The target is MabA, a 3-oxoacyl-[acyl-carrier-protein] reductase from Mycobacteriales.

Target sequence: MLDLTADPIPDWLGSDVDICVAVAGVVDTYAPAHSMSAEKWSRDIDVNLTGAFRVIQACLSGMRERGFGRIVAISSVAGRNGALGKVAYAASKAGLHGIIRTIAMENCSLGITANSVLPGVIATPKAMTLPAADQERICAALPSGRFGRPEEVADLVAFLVSDRAGYITAQDISIDGGMELNTLFVGPIRLQDKVTPSTGASEGHMPCPSTSVTDH

Starting binder sequence: RRRRVLDPAASAPLVFDFSDPDDREEDFELETRDGRVFDVRAYLSDDAVYVILETPSGRRAVLFGPADGGAVVSVDGAALLALLEALDDDDDDD

Predicted structure:
């Protein structure tokens, strides 16, 4: 467990900050829940959840004094829906939603908003290192038929932290192209001749059906 | 003091190199394509990186996230661009 007194937040961080954005944590730890080590579990919780809270907390006193603040936590749809092999990551992201809602309710009368942004599958540089066949398979499973762009997430965050977003608080806002509701293999609009997979000699890992709309 | 230019395409991350254990801060000016200049300070503390932006109007923003054990840390350019645009959006005052 992270000791809140062991890793001090720099004094200059909290006193003058108007906008605090907690960016999505890095999680490359894959393990089934039954075999996830206590060390891997604790690392994700300490960094992604406890660490995020400590920094947000350091910003709050100044925001309360000045009567203005914007807090956004970059969570994940995994925090609402889970993700295979990522039990600690999913727990840390779900925990952020409770932290953000609580902070929002305690501070909304003071000109402070706090929201969680829940991205789906985003075309980050790391995601683009996947083999093309894997990228195509993922796109075929998404209702939008494509990855979200990092700029799309950034535009939402930019609005949420602007002066114009003062009435939006305590929200968990998905930006996932409808992914969370696509639990029944709906995917993008399907051409009927491509619904049934080929036999065991499949050559047909086709590009996403809308290649012209996947042009980034 | 160094000045770095944000890639107009916003495709390249901003990279911080904290490999020297005695040099855990970077302080520089960041220029956007339209010529605006921001003060940037980045700080590595244990497993976290903090990137702090200050506008000419004095508004400050912090972007932070885990450093994932590495001394070379890459910050998503789209997130940085979002903060720069939010910090400069004062046209509602006009």

All structures and outcomes here are model predictions, so experiments might show different effects on binding.

The starting binder is the current lead. Its F64 pairs with the backbone of target V21 and V23 and touches A22, A52 and V55, while its D92 has no steady partner. What do the swaps F64L and D92M do?

Result: The variant ranks worse. L64 bonds to the backbone of target A24 instead and leaves V55, so disturbed strand pairing is a plausible cause.

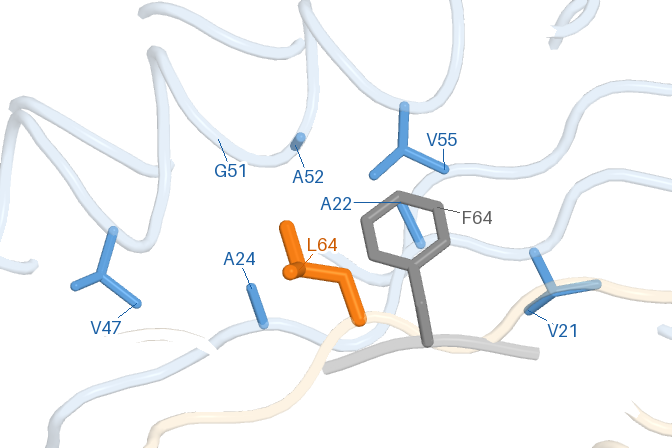
F64L near target V21, A52 and V55, with the old side chain gray, the new one orange and target residues blue. Only one of the repeated predictions is pictured each time, with dashes for its possible hydrogen bonds; the discussion ignores those that don't recur across predictions.

Binder A12 sits in a loop without steady target contact. How does A12Q fare?

Result: It ranks better and becomes the current lead. Q12 has no steady partner either, so the contacts do not explain the gain.

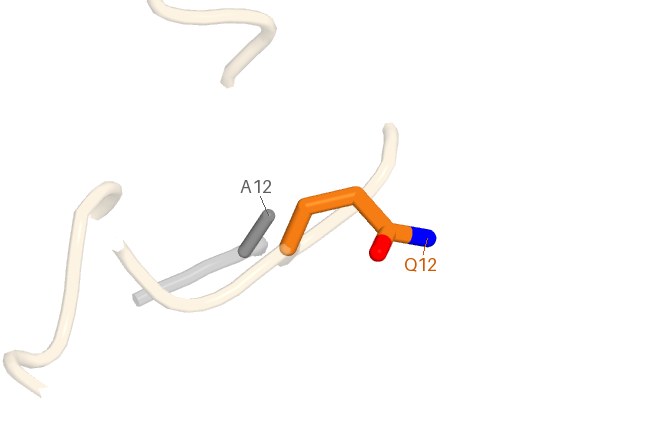
A12Q, with no target residue close enough to draw.

Binder strand residue A61 rests on target I19, while binder D68 and L87 graze V26 and V161, respectively. What follows from A61Y, D68Q and L87V?

Result: The modelled interaction gets much weaker. Y61 still meets target I19, but binder F64 loses its backbone bond to V21. Tyrosine may crowd the paired strands, though the other swaps could contribute.

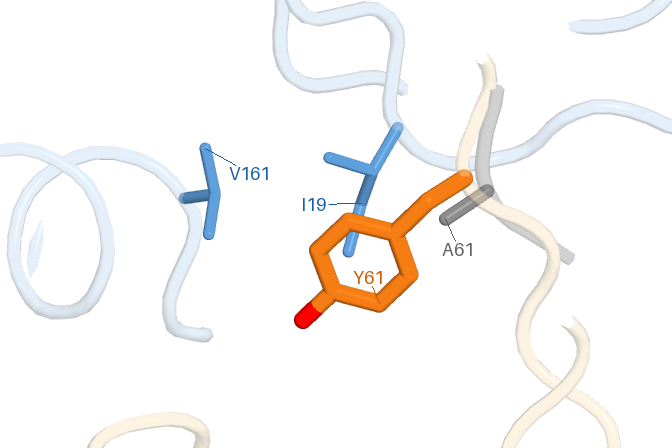
A61Y beside target I19 and V161.

Binder S11 has no steady partner, I52 touches target W12, and F64 lies against target A52 and V55. What happens with S11Y, I52V and F64R?

Result: This variant ranks better and is the new lead, with a shifted pose. Y11 reaches target E151, and V52 stays on W12, which binder E25 now hydrogen-bonds to. R64 keeps the strand pairing and adds hydrogen bonds to the backbone of target V47 and G51. Arginine's greasy stem and polar tip may suit this pocket, but the variant cannot apportion credit.

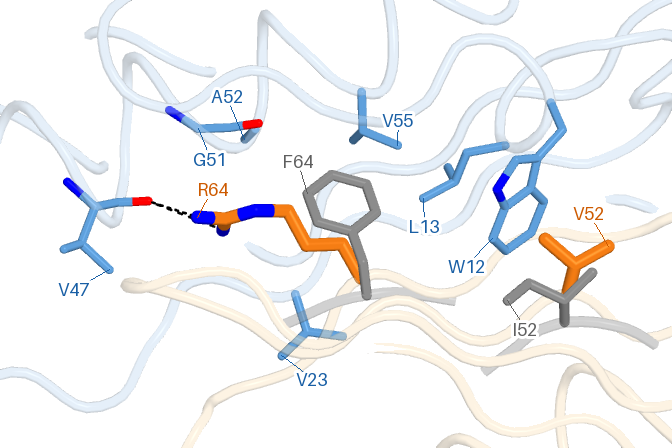
F64R and I52V among target W12, L13, V47, G51 and V55.

Binder V62 pairs with the backbone of target I19 and V21 and nestles among L13, V17, C20 and V55. Does V62L change anything?

Result: The swap is predicted to be harmless, without displacing the lead. L62 loses target C20 but keeps the rest, suggesting that either aliphatic side chain fits.

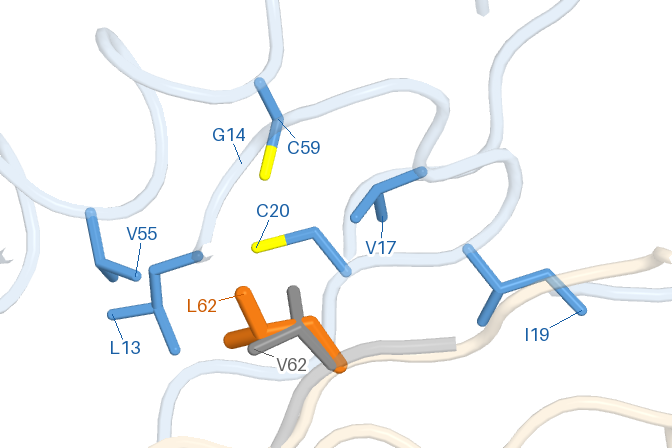
V62L among target L13, V17, C20 and V55.

Binder R60 hydrogen-bonds to the backbone of target S15 and touches D16 and V17. Binder L63 meets target V21, and A78 meets P150. What about R60A, L63V and A78E?

Result: The combination is computed to be unfavorable. A60 retains its strand pairing but loses target S15 and D16, V63 only brushes V21 and V23, and E78 stays on P150. The shortened side chains probably cover the target less well.

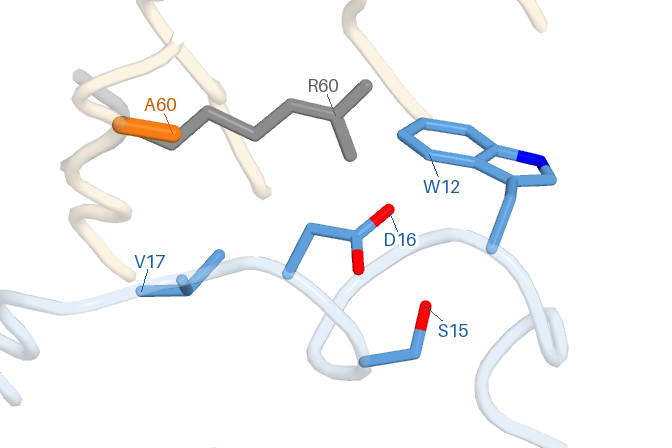
R60A near target S15, D16 and V17.

Binder R64 bonds to the backbone of target V21, V23, V47 and G51, whereas D91 has no steady partner. How do R64I and D91A compare?

Result: They rank far worse. I64 touches target A22 and V55, but its backbone bond to V21 is gone, and its side chain cannot hydrogen-bond to V47 or G51. These losses are the likeliest explanation.

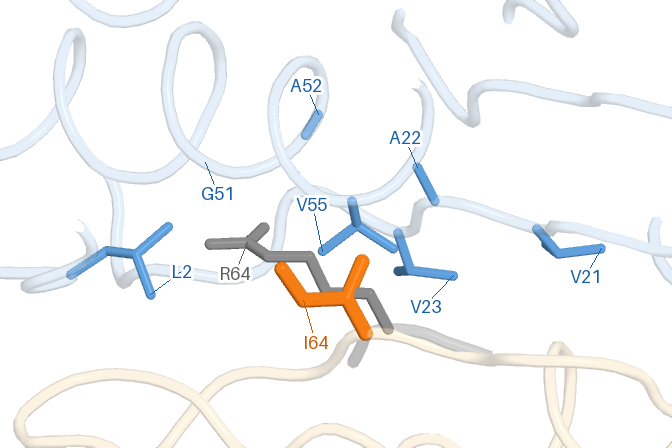
R64I near target V21, A22, G51 and V55.

Binder D89, on the helix, touches target S162 and forms a salt bridge with R164. What if D89A accompanies V62L, in the pocket by target L13 and V55?

Result: The ranking hardly moves, and the lead stays. L62 again loses target C20, and A89 has no steady contact, so the salt bridge appears dispensable.

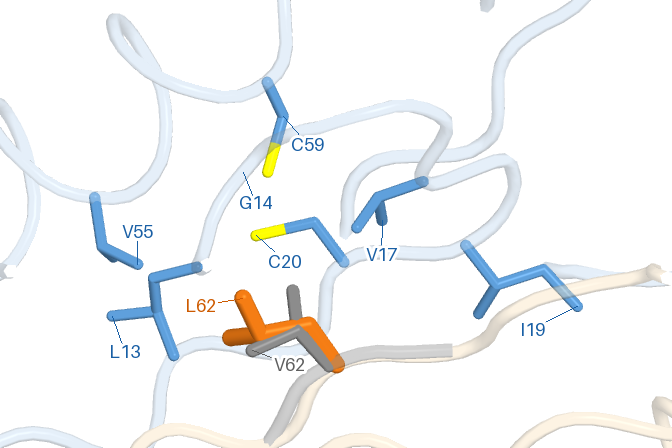
V62L beside target L13, C20 and V55.

Binder R64 pairs with the target strand, and nearby P66 leans on target V26. What is the effect of R64P and P66E?

Result: The pair is predicted to be very harmful. The pose shifts, P64 touches target V21 and V23 without hydrogen bonding, and E66 finds no steady partner. Proline lacks a backbone NH, which probably helps break the pairing.

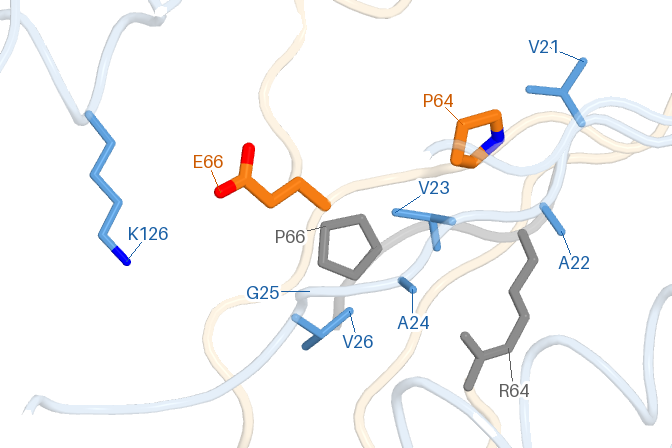
R64P and P66E along target V21 to V26.

Binder A78, on the helix, touches target P150. How does A78I rank?

Result: It ranks about level with the current lead and is not kept. I78 also reaches target V153 and A154, so extra contact does not guarantee a predicted gain.

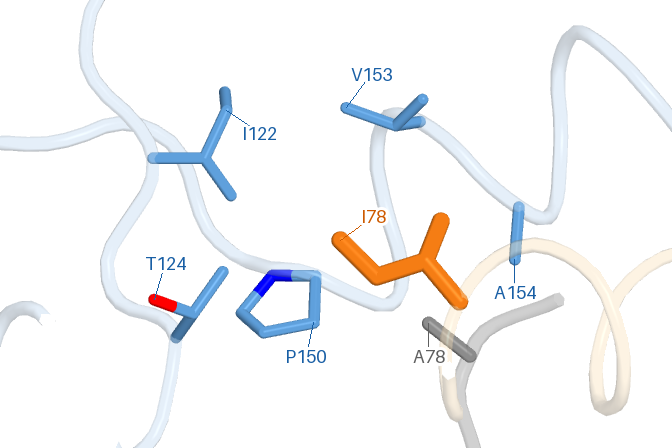
A78I beside target P150, V153 and A154.

Binder Y11 lies against target E151, and R64 hydrogen-bonds to the backbone of target V47 and G51. What do Y11D and R64F do together?

Result: A much weaker interaction is modelled. D11 loses contact, perhaps repelled by the like charge of target E151. F64 preserves the strand pairing but cannot make arginine's side-chain hydrogen bonds.

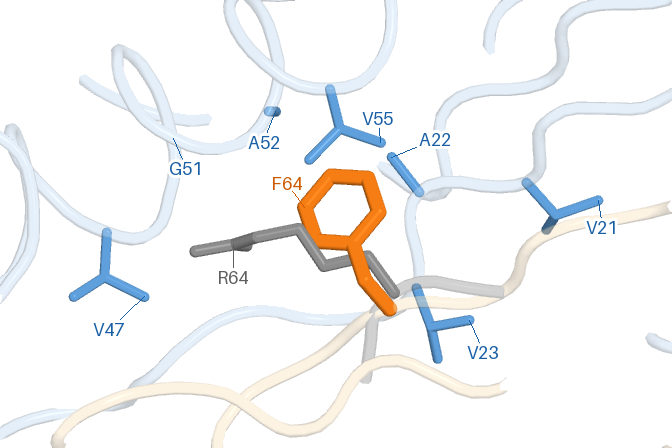
R64F among target A22, V47, A52 and V55.

What happens with R64F alone, replacing the binder arginine that reaches target V47 and G51?

Result: It ranks worse. F64 sits against target A22, A24, G51, A52 and V55, yet this packing apparently cannot replace the polar bonds. This isolates a predicted benefit of arginine, and the steeper fall in the previous variant suggests that Y11D does its own harm.

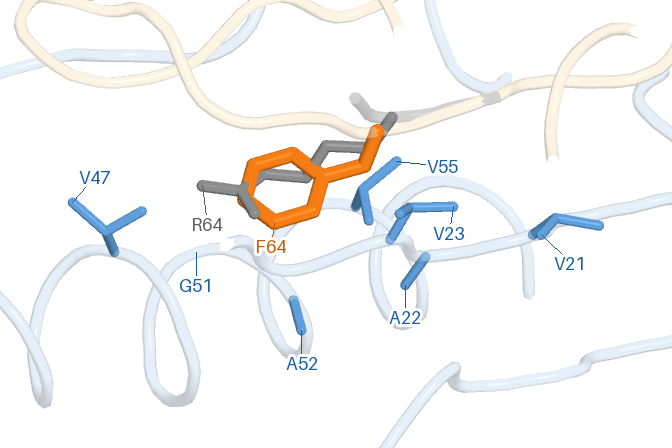
R64F near target A22, G51, A52 and V55.

Neither binder F16, on a strand, nor A79, on the helix, steadily touches the target. What comes of F16L and A79L?

Result: The modelled interaction gets stronger, and both swaps join the current lead. L79 reaches target A154 and V157, while L16 remains out of contact. Covering that hydrophobic helix face is the likelier reason, although neither swap is tested alone.

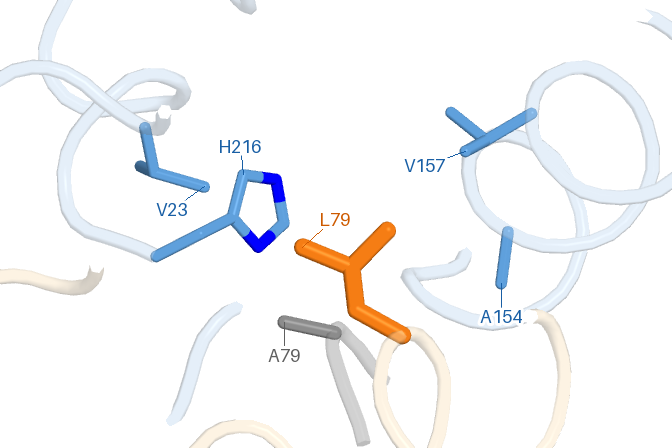
A79L near target V23, A154 and V157.

Binder R64 now hydrogen-bonds to the backbone of target V23 and V47, and P66 touches target V23, G25 and V26. How do R64W and P66N fare?

Result: The variant is computed to be unfavorable. W64 keeps the strand pairing and packing but not arginine's additional hydrogen bonds, and N66 moves to target V26 and V47. Losing those bonds may again matter, though P66N could share the blame.

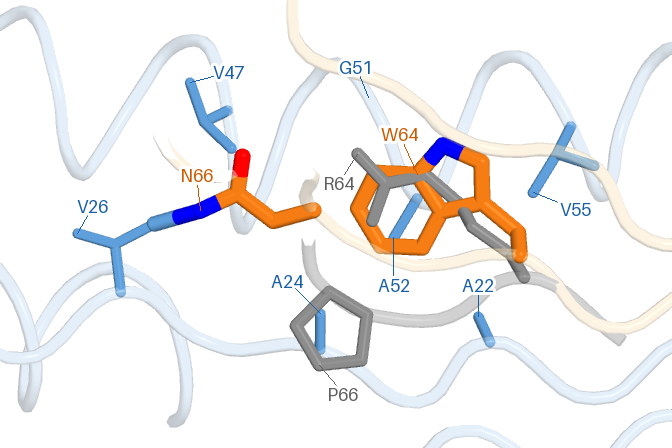
R64W and P66N near target A22, V26, V47 and V55.

Binder loop residue D46 makes a backbone hydrogen bond to target D7 despite their like charges, and V62 contacts target L13, V17, C20 and V55. What about D46P with V62L?

Result: The pair is computed to be neutral and is not kept. P46 barely reaches target D7, and L62 loses C20. Relief from repulsion may offset the lost hydrogen bonding.

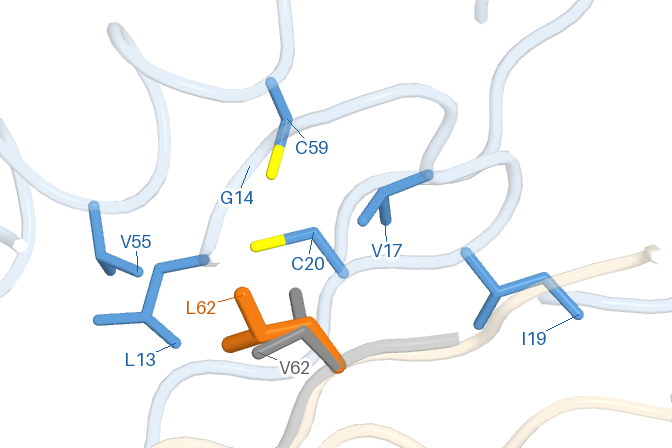
V62L next to target L13, V17 and C20.

With L79 in the lead, what does V62L alone do in the binder strand facing target L13, V17, C20 and V55?

Result: The ranking is essentially unchanged, so V62 stays. L62 preserves the backbone pairing while giving up target C20, consistent with a tolerant hydrophobic site.

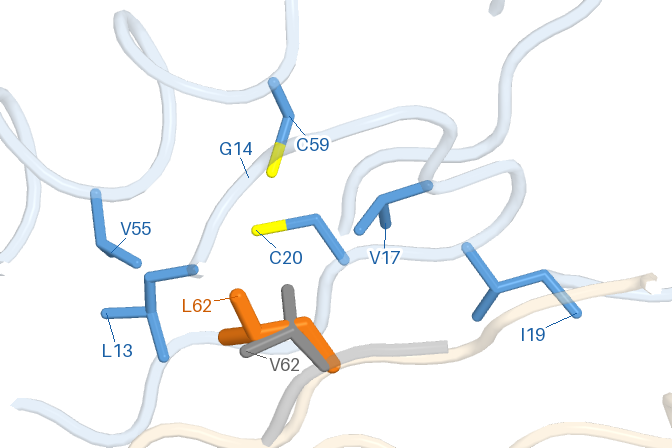
V62L near target I19, C20 and V55.

Binder R41 touches target W12, A61 touches I19, and P66 covers V23, G25 and V26. What follows from R41K, A61N and P66L?

Result: This variant ranks far worse. K41 and N61 keep their partners, but L66 loses target V23, and binder R60 and L87 lose their backbone bond and packing with I19, respectively. A larger residue at 61 may again disturb the pairing, though no swap is isolated.

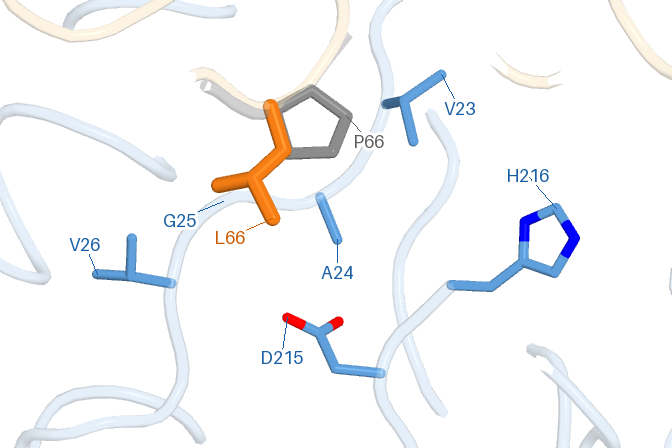
P66L beside target V23, G25 and V26.

The best design carries S11Y, A12Q, F16L, I52V, F64R and A79L. It ranks far better than the start, with a confidently predicted interface.

Final binder sequence: RRRRVLDPAAYQPLVLDFSDPDDREEDFELETRDGRVFDVRAYLSDDAVYVVLETPSGRRAVLRGPADGGAVVSVDGALLLALLEALDDDDDDD

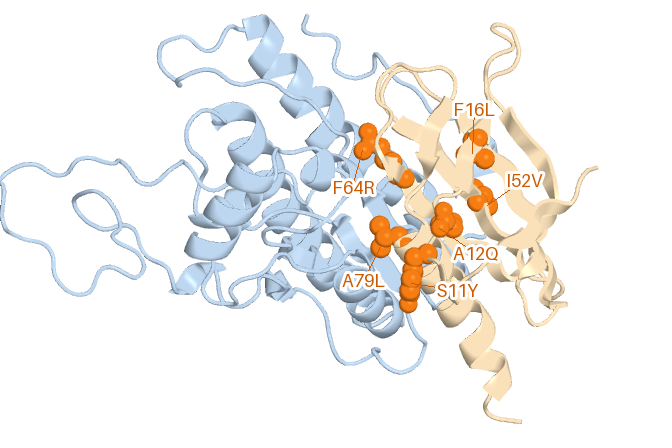
The final complex, with the target pale blue, the binder pale orange and side chains that differ from the start as orange spheres.

The predictions favor a binder whose residues 60 to 64 pair along the backbone of target D18 to V23. Arginine is the best residue tried at binder 64, apparently because it both packs against target V55 and hydrogen-bonds near V47. Binder 62 accepts valine or leucine. Variants that change binder R60, A61, L63 or P66 all rank lower, though always with other swaps present.

Around that strand, the favored design covers target W12 and L13 with binder Y43, Y50 and V52, places binder Y11 against target E151, and sets the hydrophobic L79 against target A154 and V157. Extra bulk at binder 78 brings no predicted gain, and the salt bridge from binder D89 seems optional. The predictions argue against proline or hydrophobic replacements at binder 64 and, more tentatively, against a larger residue at 61 or an acidic one at 11.